Fitting a minibinder to a SnoaL-like protein

The surface this binder covers is made of helices and a neighboring stretch of loop and strand. It offers small side chains, exposed backbone and a few hydrophobic groups, with aspartates around the edges. It belongs to a SnoaL-like domain-containing protein from unclassified Rhodospirillaceae, and the 91-residue minibinder meets it with two helices.

Target sequence: MAMTDRKTARTNADSTIRMIKGYLQAMEDRDLAGAASFLADDFQMHFPGDQTFHTLDELVSWGRPRYQWVKKAYEQFDFCPAGDENVVYCFGTLHGQWPDGSIFGDIRFIDRFVVRDGLLTNQKVWNDLAEVANR

Starting binder sequence: SDEKEEQNKIILPAGLNKLAQLPKKYEEKKARVAELKASGGESSGEEIKQLEKEMKKLPKKIVQAKIDLPIIIKNMAKTRRENRRERRRER

Backbone model:
Amino acid sequence: MAMTDRKTARTNADSTIRMIKGYLQAMEDRDLAGAASFLADDFQMHFPGDQTFHTLDELVSWGRPRYQWVKKAYEQFDFCPAGDENVVYCFGTLHGQWPDGSIFGDIRFIDRFVVRDGLLTNQKVWNDLAEVANR
Amino acid sequence: SDEKEEQNKIILPAGLNKLAQLPKKYEEKKARVAELKASGGESSGEEIKQLEKEMKKLPKKIVQAKIDLPIIIKNMAKTRRENRRERRRER
């Protein structure tokens, strides 16, 4: 029982993290059809500045005037099962280019994802971008 | 690239899972509404209203998932062709 439970938990964590990496890669590629495949019908995104989005189009439209481009480098994934949901925290840094052409980097971020029935139901985002933008 | 081909092996099952899940979510919400209407309603009205709103949106989401699936399949075929071309050039 205990060993079977540990193997099931490790397999659940691995598959959940792989799914989230798949979503993040699809978003980086601007493969919105592929990215949408991971999203539950009630998916919500919460971004800095009290921004709440229900669709990928809203997110892309919100980001367009904020950066010329932005990318994530992932350093750590923590898996936190919670009943019928799996919570994953993704840690890393952002880098990109401001609208004026100047480059930013080493901006810390945390994404919190919730997965239920193999689909993403929630994403919450924290980052240090406001600290760099106000310099 | 080999990384993109591996990515597609994640995307396609996710798309198929979503297509299987969305009709089930509709039926679950329908059953929950019926349960709430039958068993007692003083605090259930808000939940019923929310569930019915969600149910109204689901048919469009199912159609969108069906539209997305051929796109995913086409992208997989494109990646396989590109990887074969790369391997031939590396020989």
């Amino acid at each position: 029982m205990a060993m079977t439970d540990r193997k099931t938990a490790r397999t659940n964590a691995d598959s959940t993290i792989r799914m989230i990496k798949g979503y993040l890669q699809a978003m980086e590629d601007r493969d919105l059809a592929g990215a949408a495949s991971f999203l539950a019908d009630d998916f919500q995104m919460h971004f800095p500045g009290d921004q709440t989005f229900h669709t990928l189009d809203e997110l892309v439209s919100w980001g367009r005037p904020r950066y010329q481009w932005v990318k994530k480098a992932y350093e750590q994934f923590d898996f936190c099962p919670a009943g019928d949901e799996n919570v994953v925290y993704c840690f890393g840094t952002l880098h990109g280019q401001w609208p004026d052409g100047s480059i930013f980097g080493d901006i810390r971020f945390i994404d919190r994802f919730v997965v239920r029935d193999g689909l993403l139901t929630n994403q919450k985002v924290w980052n240090d971008l406001a600290e760099v933008a106000n310099r | 690239s080999d990384e993109k081909e591996e990515q597609n092996k994640i995307i396609l099952p996710a798309g198929l899972n979503k297509l299987a899940q969305l009709p089930k979510k509709y039926e679950e919400k329908k059953a929950r509404v019926a349960e709430l209407k039958a068993s007692g309603g003083e605090s259930s009205g808000e939940e019923i209203k929310q569930l019915e709103k969600e149910m109204k949106k689901l048919p469009k989401k199912i159609v969108q998932a069906k539209i997305d699936l051929p796109i995913i399949i086409k992208n997989m075929a494109k990646t396989r062709r590109e990887n074969r071309r790369e391997r031939r050039r590396e020989r």

All structures and binding effects here are inferred by computation, not observed in experiments. Each variant makes one mutation in the parent, meaning the best binder so far.

What happens on changing glutamine 21 to valine? In the binder's first helix, this glutamine rests against the target's Asp117 and Leu119.

Result: The variant comes out far behind in the prediction, with no reliable placement on the target. Valine may be too short to reach those neighbors, and it suits helices less well.

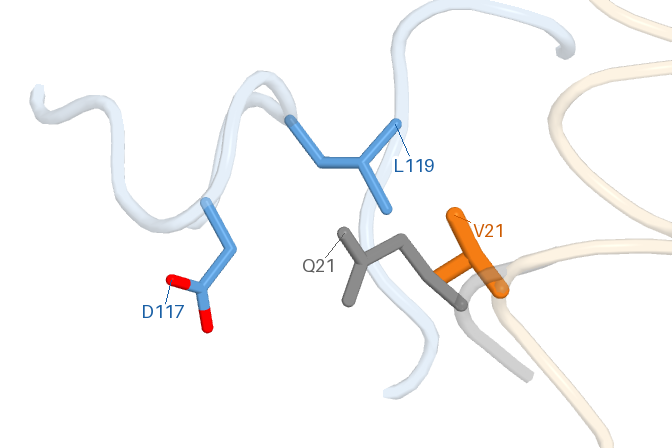
Glutamine 21 (gray) to valine (orange), overlaid on the parent's pose, with target Asp117 and Leu119 in blue. These views use one predicted model apiece and draw its polar contacts as dashes; only those that persist from model to model count as bonds in the text.

How about lysine 18 to tyrosine? The lysine hydrogen-bonds to the target backbone at Ala36 and Leu39 and lies against Ser37 and Leu119.

Result: Binding is far less likely, by the model, and no convincing complex forms. A bulky ring probably cannot replace a flexible chain whose tip donates several hydrogen bonds.

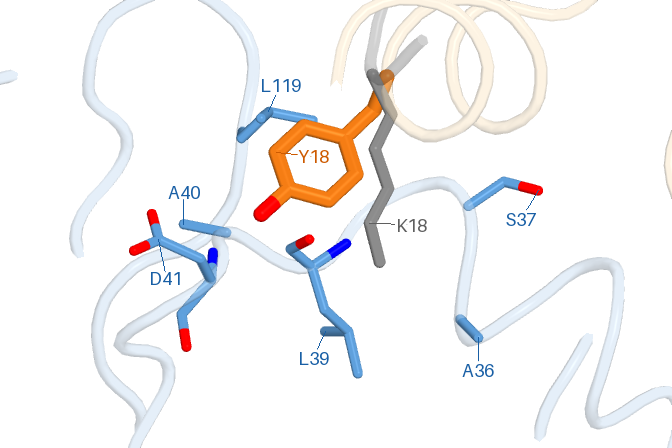
Lysine 18 to tyrosine on the parent's pose, near target Ala36, Ser37, Leu39 and Leu119.

What does isoleucine 72 to glutamine do? This second-helix residue covers the target's Gly34.

Result: The variant is far inferior by the score, and its position is uncertain. Glycine leaves a flat patch that likely prefers a nonpolar cover to an amide.

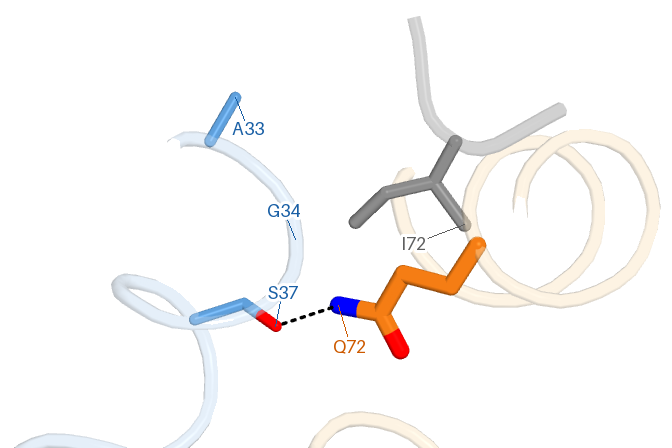
Isoleucine 72 to glutamine, beside target Ala33, Gly34 and Ser37.

What follows from glycine 15 to alanine? This first-helix position only grazes the target's Ser37.

Result: Alanine comes out ahead in the prediction, and the variant becomes the parent. The contact stays marginal, so it does not explain the gain. Alanine may simply steady the helix.

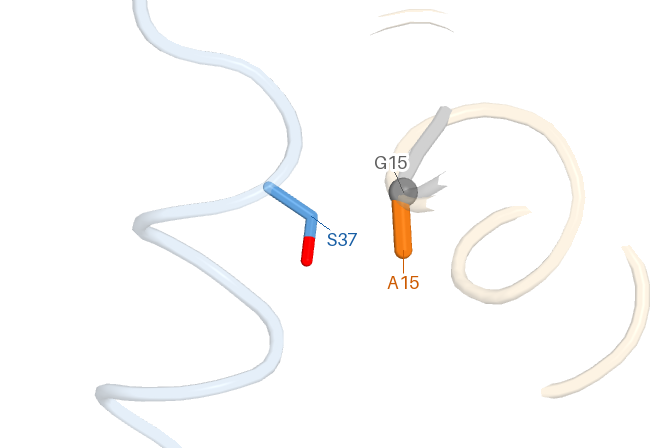
Glycine 15 to alanine, next to target Ser37.

How does lysine 4 to glutamine fare? Near the start of the first helix, the lysine forms a salt bridge with the target's Asp29.

Result: By the model, this variant is much less likely to bind, and it has no dependable pose. Losing the charge attraction is a plausible cause.

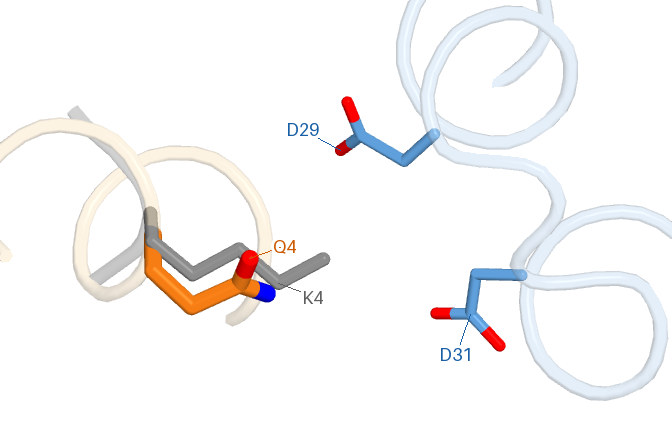
Lysine 4 to glutamine on the parent's pose, with target Asp29 and Asp31.

What about isoleucine 72 to histidine? In the current parent, the isoleucine touches both Ala33 and Gly34 of the target.

Result: Histidine is inferior by the score and leaves the docking uncertain. Like glutamine, it brings polar atoms to a patch that seems to prefer hydrocarbon.

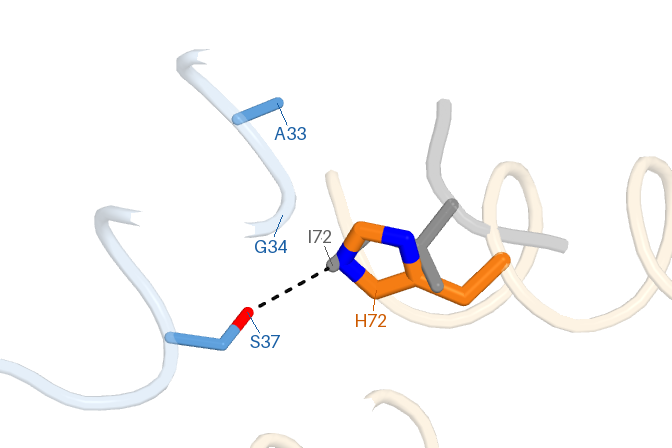
Isoleucine 72 to histidine, beside target Ala33, Gly34 and Ser37.

What is the effect of isoleucine 11 to threonine? From the first helix, the isoleucine presses against the target's Gly34 and Phe38.

Result: The prediction puts this variant far behind, without a clear binding arrangement. Smaller and more polar, threonine probably covers the phenylalanine poorly.

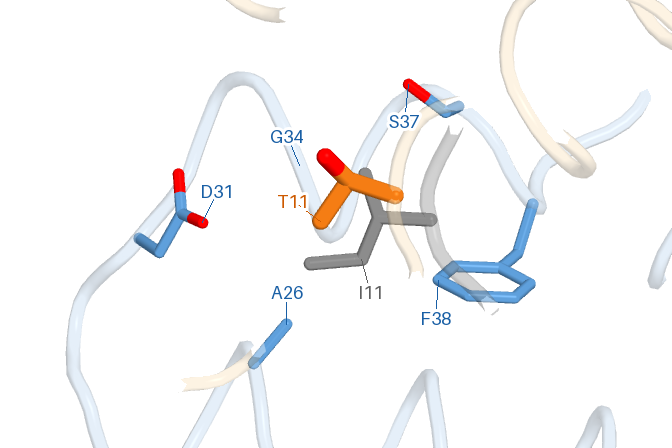
Isoleucine 11 to threonine on the parent's pose, near target Gly34 and Phe38.

Where does lysine 61 to isoleucine lead? This second-helix lysine leans on the target's Asp41 and hydrogen-bonds to its backbone.

Result: The variant is superior by the score and is carried forward. Ile61 still touches Asp41 without the hydrogen bond, and binder Lys25 loses its salt bridge to target Asp117. Those losses do not explain the gain, though isoleucine might fit more snugly.

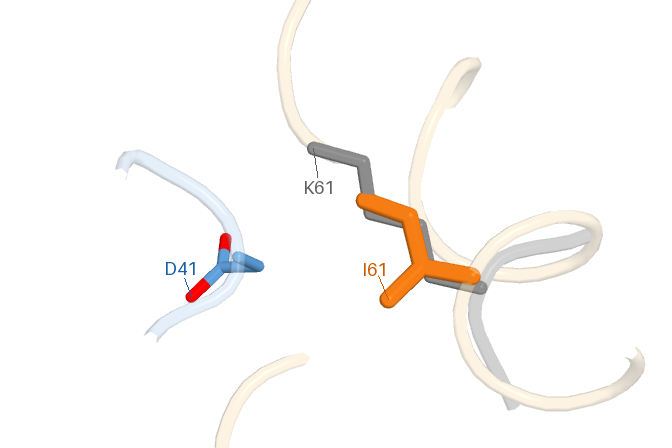
Lysine 61 to isoleucine, next to target Asp41.

What comes of lysine 25 to arginine? In this parent, the first-helix lysine pairs with the target's Asp41.

Result: The variant comes out far ahead in the prediction and becomes the parent. Arg25 forms salt bridges with target Asp41 and Asp42, despite lying near the target's positive Arg116. Its broad charged group probably suits the adjacent acids. Elsewhere, binder Asn17 replaces Gln21 in bonding to the target's Asp117 backbone, binder Glu28 pairs with target Arg116 while nearing the like charge of Asp117, and binder Ile72 leaves target Ala33.

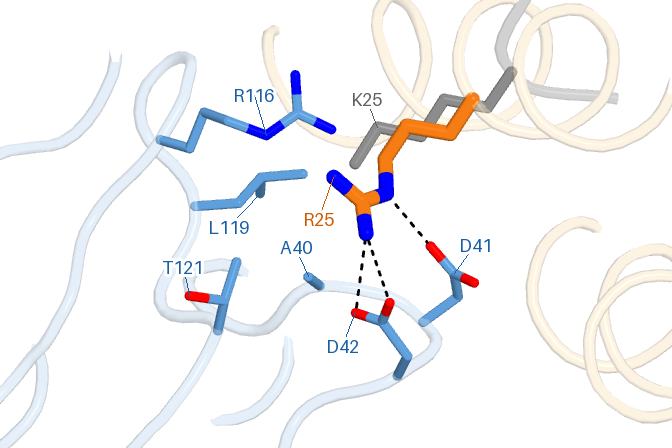
Lysine 25 to arginine, with target Asp41, Asp42 and Arg116.

How does the model treat leucine 58 to isoleucine? The leucine sits in the second helix, against the target's Asp41.

Result: The two are about level in the prediction, so the parent stays. Isoleucine keeps the contact, suggesting that either branching pattern fits.

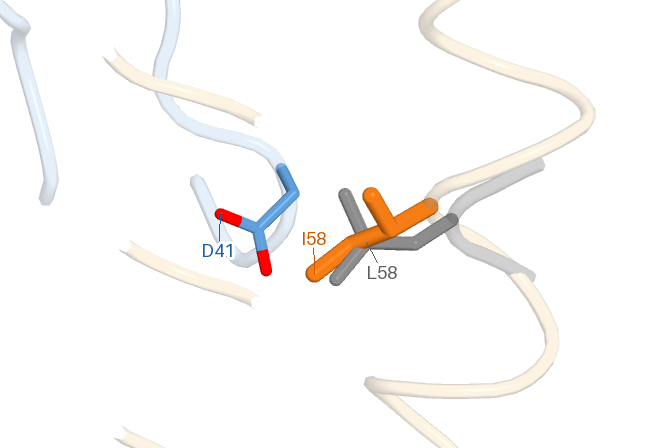
Leucine 58 to isoleucine, beside target Asp41.

What happens with glutamine 7 to leucine? This first-helix glutamine touches the target's Gly22 and Gln25 and hydrogen-bonds to the Gly22 backbone.

Result: Binding is about as likely, by the model, and the mutation is not kept. Leucine touches both residues without the hydrogen bond, while binder Lys4 gains salt bridges to target Asp29 and Asp31. The bond may be dispensable, or the bridges may offset its loss.

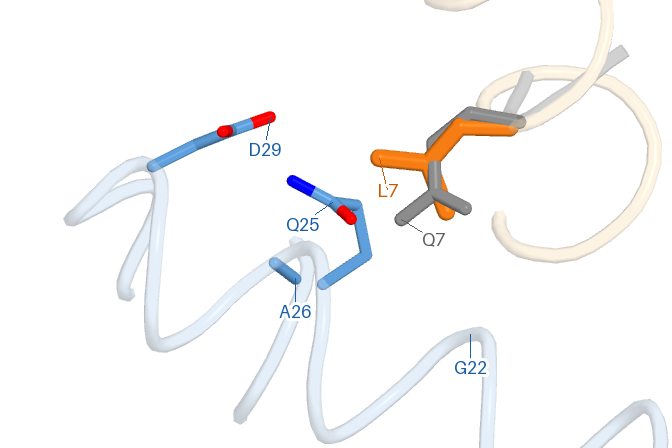
Glutamine 7 to leucine, near target Gly22, Gln25 and Asp29.

How about glutamate 28 to aspartate? The glutamate, in the first helix, pairs with the target's Arg116 but lies near its negative Asp117.

Result: The score is essentially unchanged, and the parent stands. Asp28 makes no lasting target contact, binder Glu54 now touches target Asp42, and binder Arg25 is no longer close to Arg116. Lost attraction and relieved repulsion may cancel.

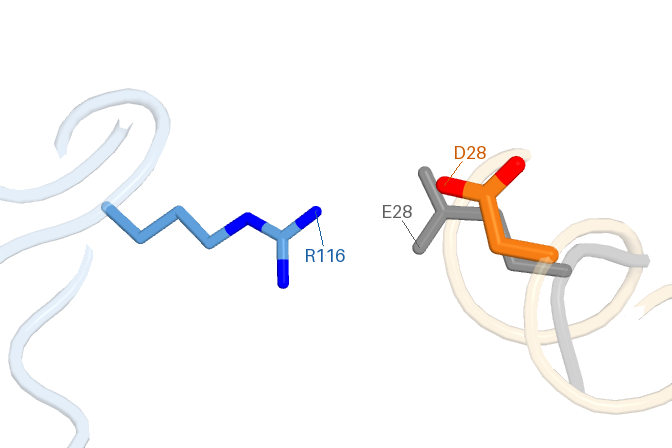
Glutamate 28 to aspartate, with target Arg116.

What does alanine 14 to asparagine do? This small first-helix residue nestles against the target's Ser37 and Phe38.

Result: The variant is far inferior by the score. Asn14 touches the same residues, but contacts shift elsewhere. Binder Ile10 leaves target Gly22, and binder Arg25 and Glu28 part from target Arg116. Meanwhile, binder Lys4 pairs with target Asp29 and Asp31, and binder Gln21 bonds to the target's Asp117 backbone. A larger, polar group may push the helix into a poorer fit.

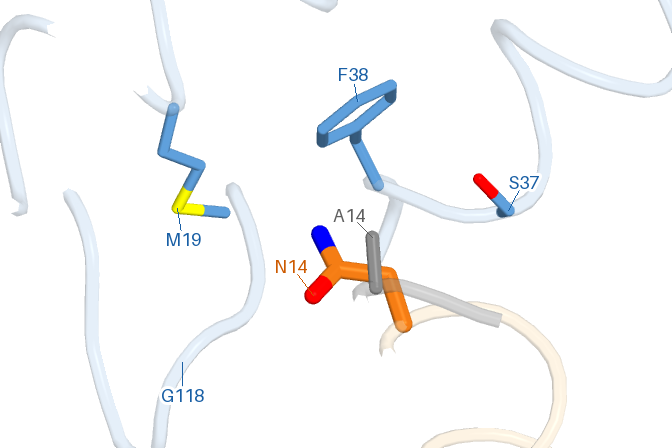
Alanine 14 to asparagine, among target Met19, Ser37, Phe38 and Gly118.

What follows from arginine 25 to glutamine? The arginine bridges the target's Asp41 and Asp42, close to its Arg116.

Result: Glutamine falls far behind in the prediction, with no trustworthy pose. Arginine outranks both lysine and this neutral amide, which suggests that charge and shape both matter here.

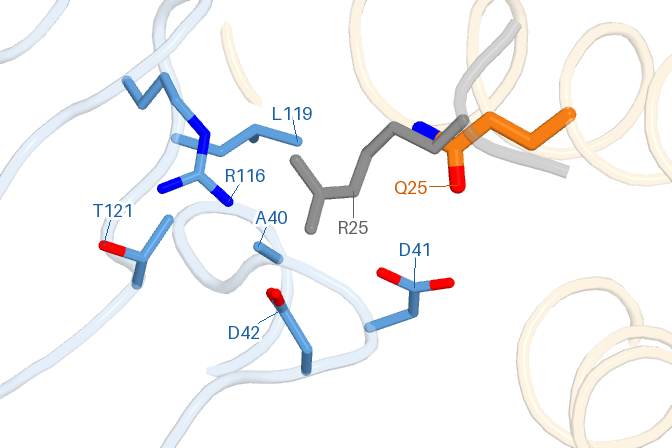
Arginine 25 to glutamine, with target Asp41, Asp42 and Arg116.

How does leucine 22 to asparagine fare? The leucine extends from the first helix to the target's Asp41.

Result: The model finds binding much less likely and cannot place the binder with confidence. Although aspartate is charged, leucine's nonpolar bulk may fit this loop better, and asparagine is also a weaker helix former.

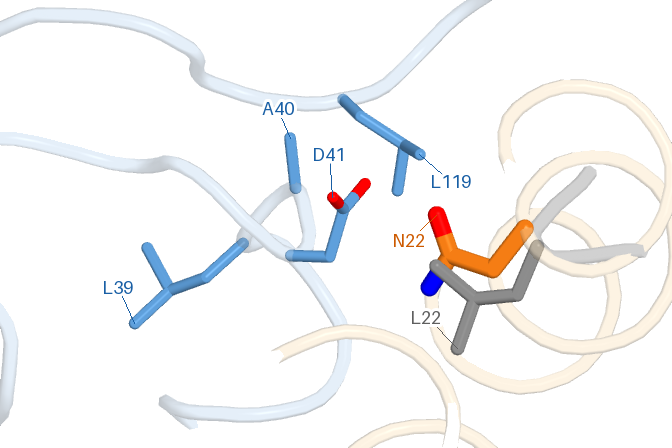
Leucine 22 to asparagine on the parent's pose, near target Leu39, Ala40, Asp41 and Leu119.

What is the effect of glutamate 28 to serine? The parent's glutamate is attracted to target Arg116 and sits near the like charge of Asp117.

Result: The variant roughly ties by the score and is set aside. Serine has no persistent target contact, and binder Arg25 again ends up away from Arg116. As with aspartate, the salt bridge appears to bring little net benefit.

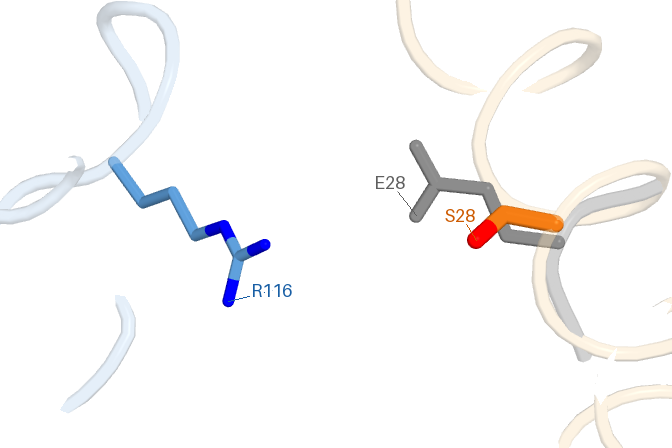
Glutamate 28 to serine, with target Arg116.

What about glutamate 46 to lysine? This second-helix glutamate has no regular partner on the target.

Result: The prediction hardly moves, and the parent is retained. Lysine finds no partner either, so the position is probably too remote for its charge to matter.

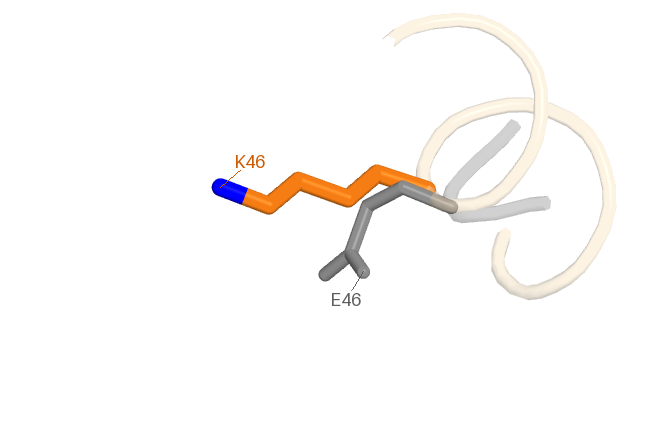
Glutamate 46 to lysine, with no target residue near enough to draw.

What comes of lysine 18 to isoleucine? The lysine reaches along the target's Ser37 and Leu119 to bond with the backbone of Ala36 and Leu39.

Result: This variant is far less likely to bind, by the model, and lacks a well-defined pose. Neither isoleucine nor tyrosine has lysine's slender reach or amino tip, which likely explains both outcomes.

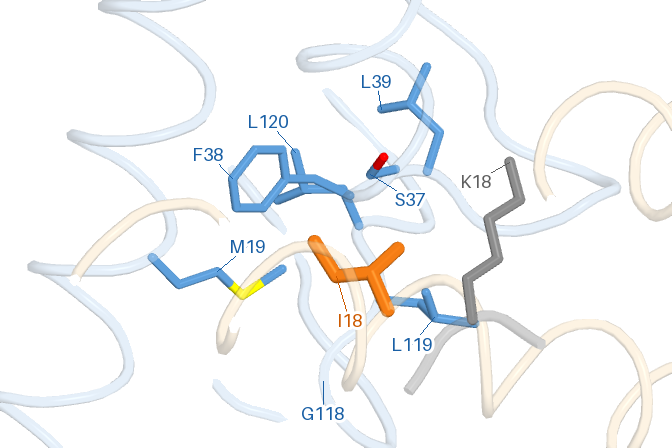
Lysine 18 to isoleucine on the parent's pose, near target Ser37, Leu39 and Leu119.

The best design overall combines glycine 15 to alanine, lysine 61 to isoleucine and lysine 25 to arginine. It comes out far ahead of the start in the prediction, with a confidently modelled interface.

Final binder sequence: SDEKEEQNKIILPAALNKLAQLPKRYEEKKARVAELKASGGESSGEEIKQLEKEMKKLPKIIVQAKIDLPIIIKNMAKTRRENRRERRRER

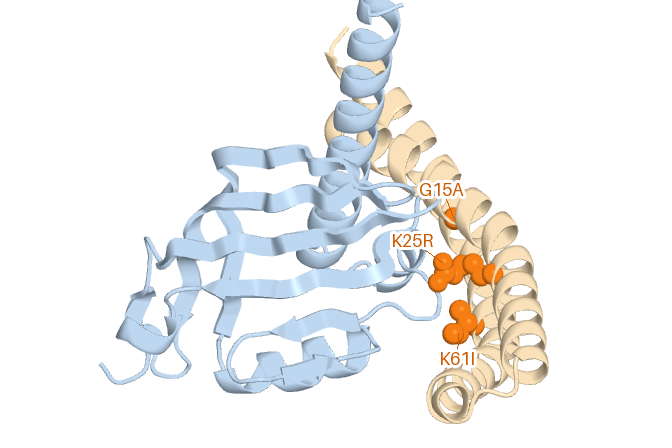
The final complex, with the target pale blue, the binder pale orange and the mutated side chains as orange spheres.

The predictions favor a binder whose first helix carries most of the interface. They favor hydrophobic Ile11 and small Ala14 over the target's Phe38, Lys18 bonding to exposed target backbone, Gln21 against target Asp117 and Leu119, and nonpolar Leu22 beside target Asp41. The largest predicted gain comes from binder Arg25 spanning target Asp41 and Asp42.

In supporting roles on the binder, the model prefers alanine to glycine at 15, isoleucine at 61 and 72, and lysine to glutamine at 4, although that lysine's salt bridge is absent from the final complex. Positions 7, 28, 46 and 58 tolerate the mutations tried. The predictions argue against polar replacements at 11, 14, 22 and 72, valine at 21, and removing the positive charge at 4, 18 or 25.